The surface we are covering is a stretch of beta strands and neighbouring loops, where exposed hydrophobic side chains lie beside a few charged ones. It belongs to a secretion system C-terminal sorting domain-containing protein from a Cytophagales bacterium.

Target: MFRGQEQPLDNDFDRELTLYPNPARDQITLKSNSPLTSVQIIDPTGREIKAWTVEDTEVSLNIAALKPGTYWVRSQDVKGEPSVRTLIVE

Starting binder: SDPLVRMAKATLEFLRTNVSKKRYQAAKAKYEKIIDDYQNGKGLSEDKAAELMFKIHQAALAQ

In silico complex, binder last:
């Protein structure tokens, strides 16, 4: 049985994203095996709190202005692949 | 405490007061299944659970 189309195998290849530390206080690092293009912090009501345009496989982001709480961290890579993680800020 | 569980609690409390009871109950049922599968090792990673929960929340708000 054939795949039939030109989709690169990299969309089902190991798409890894690590976010640390978690919990965090004033800085987080995202490390990815694919260059990231954007990162958003989104609160539990669905509101974007902060966003960055980036261009790297490893990015460190200042979150010192975030109040303690729980957030979604949404990122996108150069292929447009989204990824979502949860973050506790203390 | 577990970030996924804390997120589920926070988002469901917001939905409870901001969308219809029917929509809230549907989202709650989906969240409960995701958390159960994640906590009981049913092949659901923390990352995949977060992605699913985010989609459920966004869909509930879009109504």
């Amino acid at each position: 049985m054939f795949r039939g189309q030109e989709q690169p195998l990299d969309n089902d290849f190991d798409r890894e994203l690590t976010l640390y530390p978690n919990p965090a206080r004033d800085q987080i690092t995202l490390k990815s095996n694919s260059p990231l293009t954007s990162v958003q912090i989104i609160d539990p009501t669905g509101r974007e709190i902060k966003a960055w345009t980036v261009e790297d496989t490893e990015v460190s982001l200042n979150i010192a202005a975030l109040k303690p709480g729980t957030y979604w961290v949404r990122s996108q890579d150069v292929k447009g692949e989204p990824s979502v993680r949860t973050l506790i800020v203390e | 405490s577990d970030p996924l569980v804390r997120m589920a609690k926070a988002t469901l409390e917001f939905l409870r007061t901001n969308v219809s009871k029917k929509r809230y109950q549907a989202a709650k049922a989906k969240y409960e299944k995701i958390i159960d599968d994640y906590q009981n090792g049913k092949g659901l990673s923390e990352d995949k659970a977060a992605e699913l929960m985010f989609k459920i929340h966004q869909a509930a708000l879009a109504q």

The binder is a 63-residue minibinder. Its first helix lies over the target's Pro44, Trp72, Thr86 and Ile88, and its third over Trp72, Val84 and Arg85. All the structures and binding effects we discuss are computed, and none is measured. Each variant edits the incumbent, our best binder so far, and is compared with it.

## Variant 1: A50K

The A50K variant is predicted to bind much less strongly. The binder's Ala50, in helix 3, rests against the target's Val84 and Arg85. With lysine, no reliable bound arrangement emerges, perhaps because a long, positive side chain cannot fit beside that arginine.

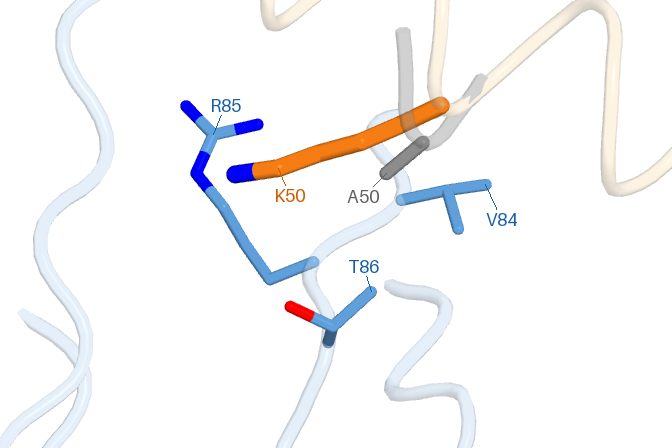
A50K, with the old side chain gray, the new one orange, and the target's Val84, Arg85 and Thr86 blue. Throughout, dashed lines are the polar contacts of just the one model drawn; a bond that most other predictions lack is treated as absent in the text.

## Variant 2: F14Q

If we introduce F14Q in helix 1, the prediction is no change in binding. Glutamine meets the target's Thr45 as phenylalanine does, so this contact seems not to need a ring. The incumbent stays.

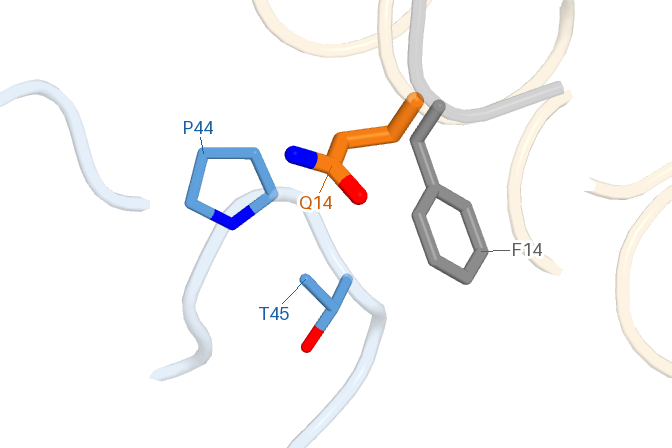
F14Q beside the target's Pro44 and Thr45.

## Variant 3: A50G

The A50G variant is expected to bind less tightly than the incumbent. Glycine gives up alanine's contact with the target's Arg85 and only grazes Val84 and Trp72. Alanine's methyl probably fills a small space while steadying the helix, so we keep it.

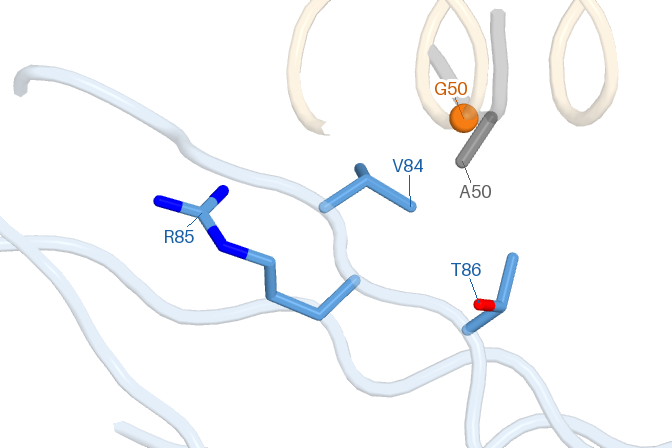
A50G near the target's Val84, Arg85 and Thr86.

## Variant 4: D47N

With D47N in helix 3, the modelled association seems to hold. The salt bridge to the target's Arg85 becomes a hydrogen bond, suggesting that the charge adds little. Aspartate stays for now.

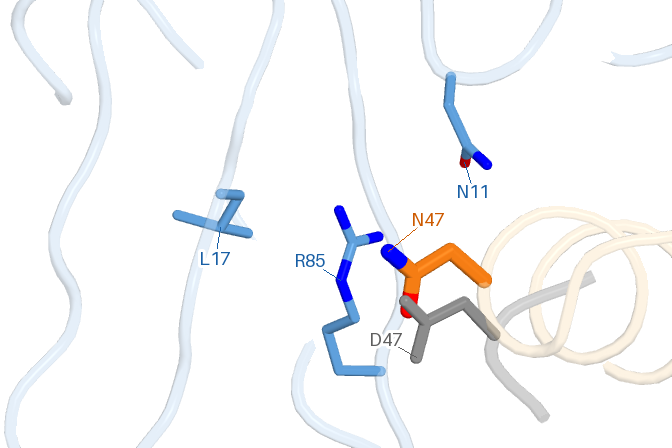
D47N with the target's Asn11, Leu17 and Arg85.

## Variant 5: P3A

For P3A, the computed call is better. Proline, early in helix 1, touches the target's Ile88, while alanine touches both Ile88 and Thr86. Removing the rigid ring may let the helix settle against this strand. This becomes the incumbent.

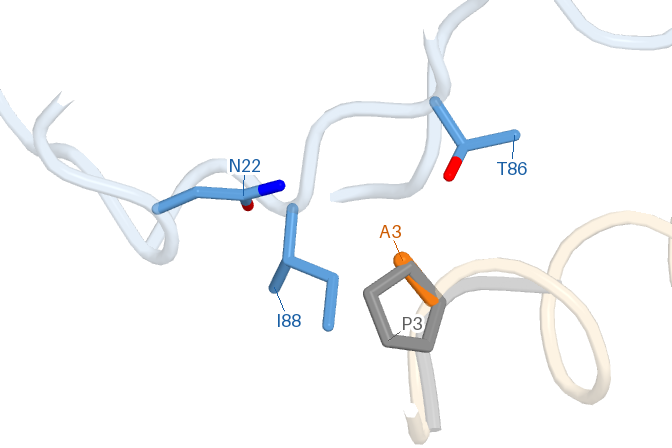
P3A with the target's Asn22, Thr86 and Ile88.

## Variant 6: M7A

Next is M7A, and the predicted verdict is a gain. Methionine in helix 1 reaches the target's Pro44, Thr70, Tyr71, Trp72 and Thr86, whereas alanine keeps only Thr86. The binder's Ala3 loses its contacts, but its Arg6 now pairs with the target's Glu90, and its Ala10 moves from Pro44 to Thr70. Methionine may be propping the helix away from a better fit. We carry M7A forward.

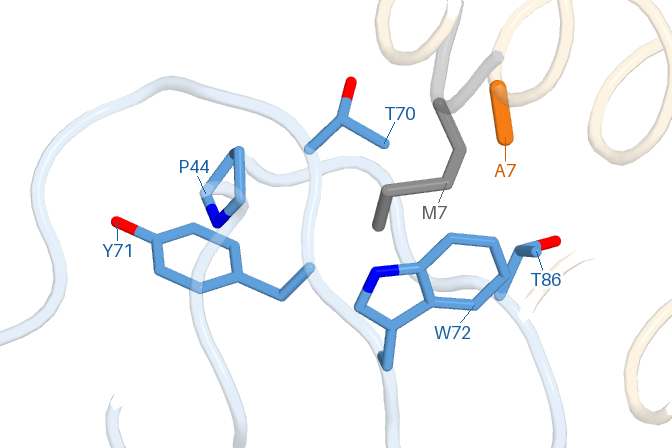
M7A with the target's Pro44, Thr70, Tyr71, Trp72 and Thr86.

## Variant 7: D47G

The D47G variant is predicted to bind more strongly, and we adopt it. Glycine abandons the salt bridge to the target's Arg85 and merely brushes that residue and Val84. The contacts do not explain the gain. Since asparagine makes no difference, shedding bulk may matter more than shedding charge.

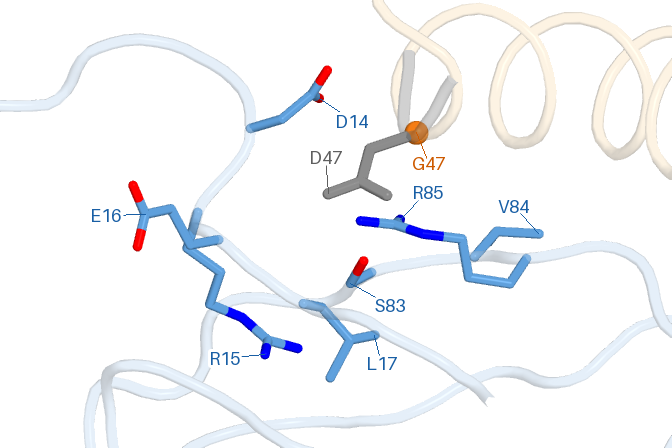
D47G with target residues including Asp14, Val84 and Arg85.

## Variant 8: M53L+K55D

If we introduce M53L+K55D in helix 3, the prediction is an improvement. Leucine takes over methionine's contact with the target's Trp72, and the binder's Ala7 gains one with Ile88. Position 55 has no lasting target contact either way. Leucine suits an aromatic surface, but we cannot divide the credit. Both edits join the incumbent.

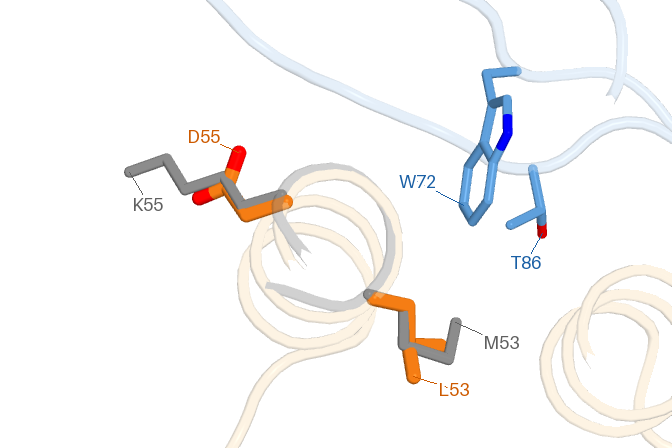
M53L+K55D, with the target's Trp72 and Thr86.

## Variant 9: F14I+L61W

The F14I+L61W variant is expected to bind far less tightly. At the target's loop, isoleucine keeps phenylalanine's contact with Pro44 but loses Thr45. Tryptophan, late in helix 3, touches Thr45 as leucine does. The lost contact or the added bulk could be responsible, and we take neither edit.

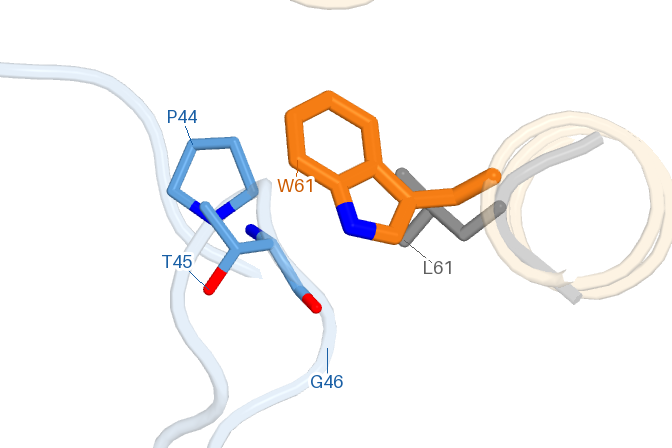
L61W beside the target's Pro44, Thr45 and Gly46.

## Variant 10: A7M+G47D

With A7M+G47D, the modelled association seems to deteriorate sharply. Methionine regains its broad contacts around the target's Trp72, and aspartate its salt bridge to Arg85. Yet the binder shifts, losing its links from Arg6 to Glu90, Ala10 to Thr70 and Phe14 to Pro44. This fits the earlier gains from shrinking each residue, so both stay small.

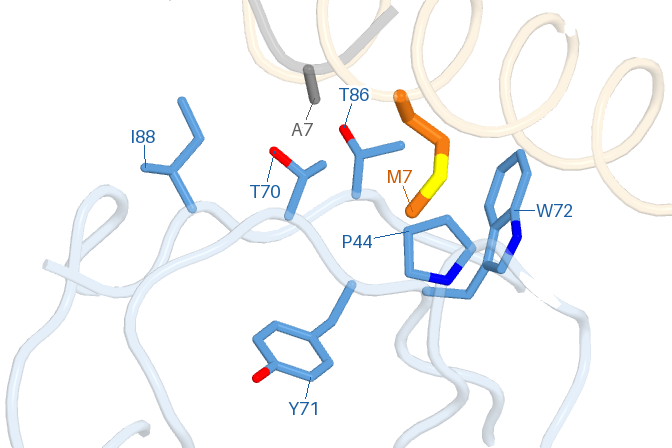
A7M with target residues including Pro44, Thr70, Trp72 and Thr86.

## Variant 11: R6L

For R6L in helix 1, the computed call is no difference. Leucine keeps the contact with the target's Ile88 but cannot form the salt bridge to Glu90, which therefore looks dispensable. We keep arginine.

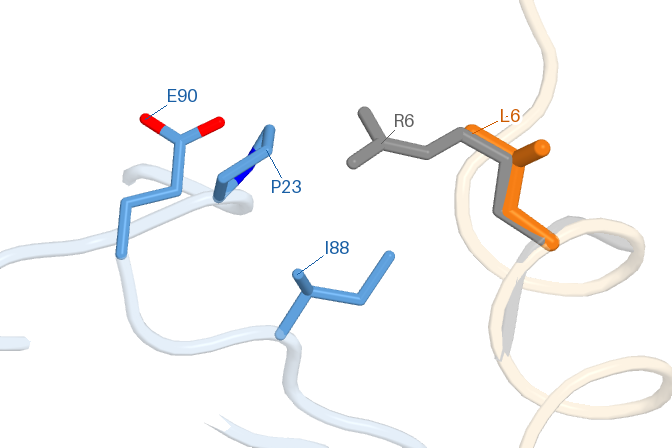
R6L with the target's Pro23, Ile88 and Glu90.

## Variant 12: A10I+F54M

Next is A10I+F54M, and the predicted verdict is a loss. Isoleucine, like alanine, touches the target's Thr70. Phenylalanine in helix 3 spans the target's Ile42, Trp72, Arg74 and Val84, but methionine reaches only Trp72 and Val84, and the binder's Leu53 loses Trp72. A broad ring may fill this patch better, although isoleucine could share the blame. Neither edit stays.

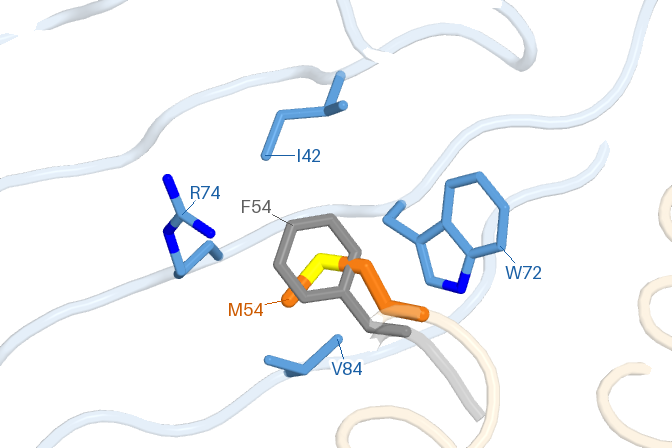
F54M with the target's Ile42, Trp72, Arg74 and Val84.

## Variant 13: E46R

The E46R variant is predicted to bind about as strongly as the incumbent, which stays. Glutamate in helix 3 leans on the target's Arg85, while arginine finds no steady partner. That contact appears to contribute little.

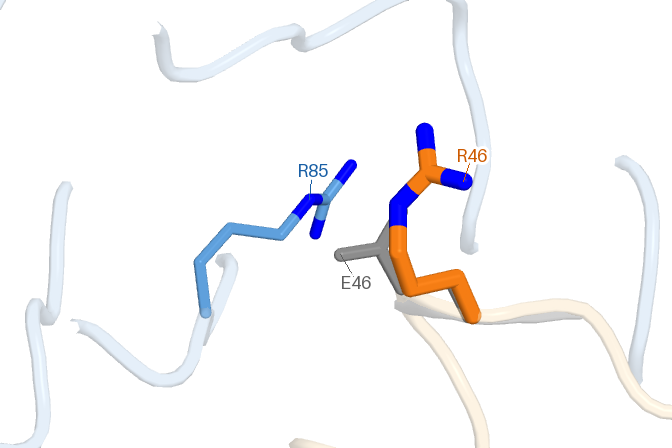
E46R near the target's Arg85.

## Variant 14: Y31V

If we introduce Y31V, the prediction is a large impairment. Tyrosine, in helix 2, only skims the target's Trp72, and valine makes no stable contact. The binder also loses its contacts from Ala7 to Ile88 and Thr11 to Trp72. The tyrosine may brace the helices that do the binding, so we retain it.

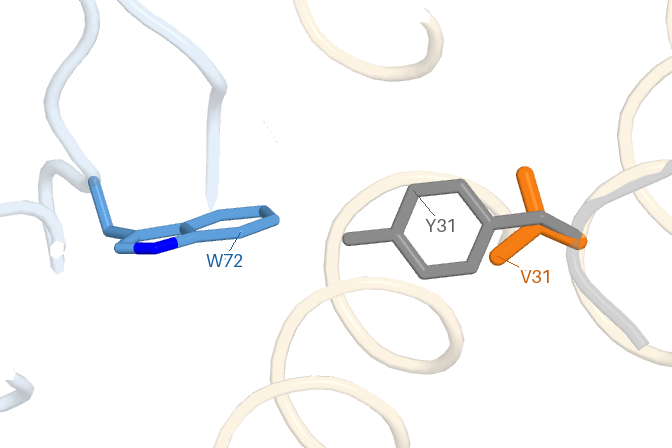
Y31V near the target's Trp72.

## Variant 15: A7R

The A7R variant is expected to bind far less tightly. Arginine keeps alanine's contacts with the target's Thr86 and Ile88, adds Asn22 and Leu87, and hydrogen-bonds to Thr86. Meanwhile, the binder's Arg6 loses Glu90, and its Glu46 and Ala50 lose Arg85. Like methionine, a long side chain here seems to disturb the wider fit. Alanine stays.

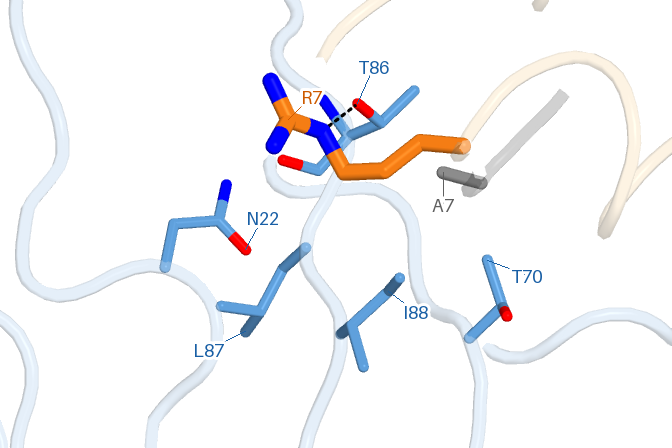
A7R with the target's Asn22, Thr70, Thr86, Leu87 and Ile88.

## Variant 16: F14M+Y31R

With F14M+Y31R, the modelled association seems to weaken, and we leave both edits behind. Methionine preserves the contacts with the target's Pro44 and Thr45. Arginine loses tyrosine's light touch on Trp72, and the binder's Ala7 again parts from Ile88. The resemblance to Y31V points toward position 31 without isolating it.

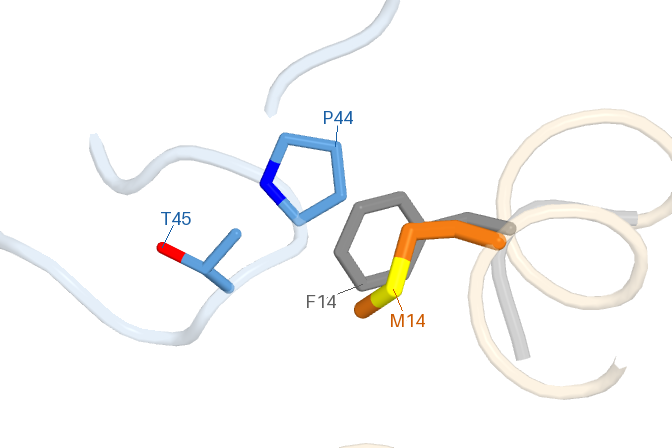
F14M beside the target's Pro44 and Thr45.

## Variant 17: L61I

For L61I, the computed call is no difference. Both side chains touch the target's Thr45, which seems to accept either shape at this size. Leucine stays.

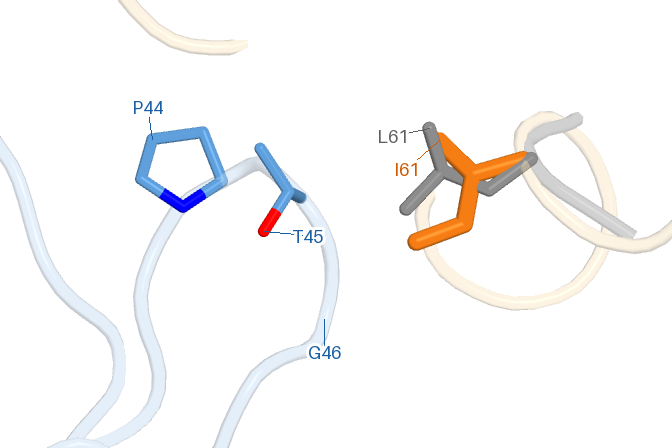
L61I beside the target's Pro44, Thr45 and Gly46.

## What the target wants

Our best design comes from variant 8 and carries P3A+M7A+D47G+M53L+K55D. It is predicted to bind far better than the starting binder, with a confidently modelled interface.

Final binder: SDALVRAAKATLEFLRTNVSKKRYQAAKAKYEKIIDDYQNGKGLSEGKAAELLFDIHQAALAQ

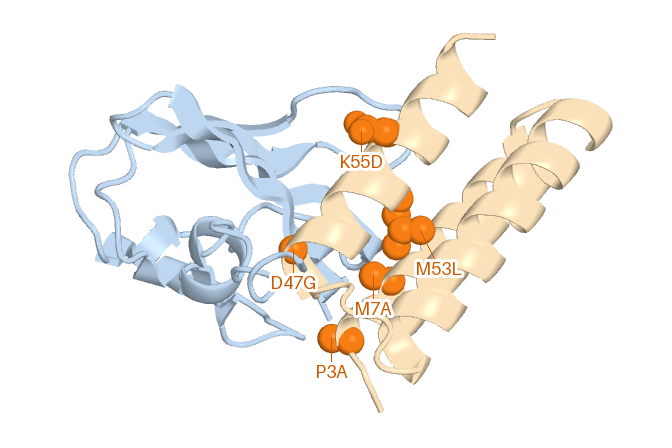
The final complex, with the target pale blue, the binder pale orange, and side chains that differ from the start as orange spheres.

The predictions favor hydrophobic cover around the target's Trp72. The binder's Phe54 spreads from there to Ile42, Arg74 and Val84, with Leu53 and Thr11 alongside and Tyr31 apparently supporting the arrangement. Its His57 also touches Trp72 and hydrogen-bonds to the backbone of Pro44, though no variant tests it.

Along the target's strand from Val84 to Ile88, the predictions favor small binder residues: alanine at 3, 7 and 50, and glycine at 47. Near the target's Thr45 there is more latitude, with phenylalanine or glutamine tolerated at binder position 14, and leucine or isoleucine at 61.

The predictions argue against long side chains at 7, lysine or glycine at 50, and replacing Tyr31 just because it makes little contact. They give little reason to chase salt bridges to the target's Arg85 or Glu90. On this surface, they favor helices that sit snugly over side chains that merely reach more residues.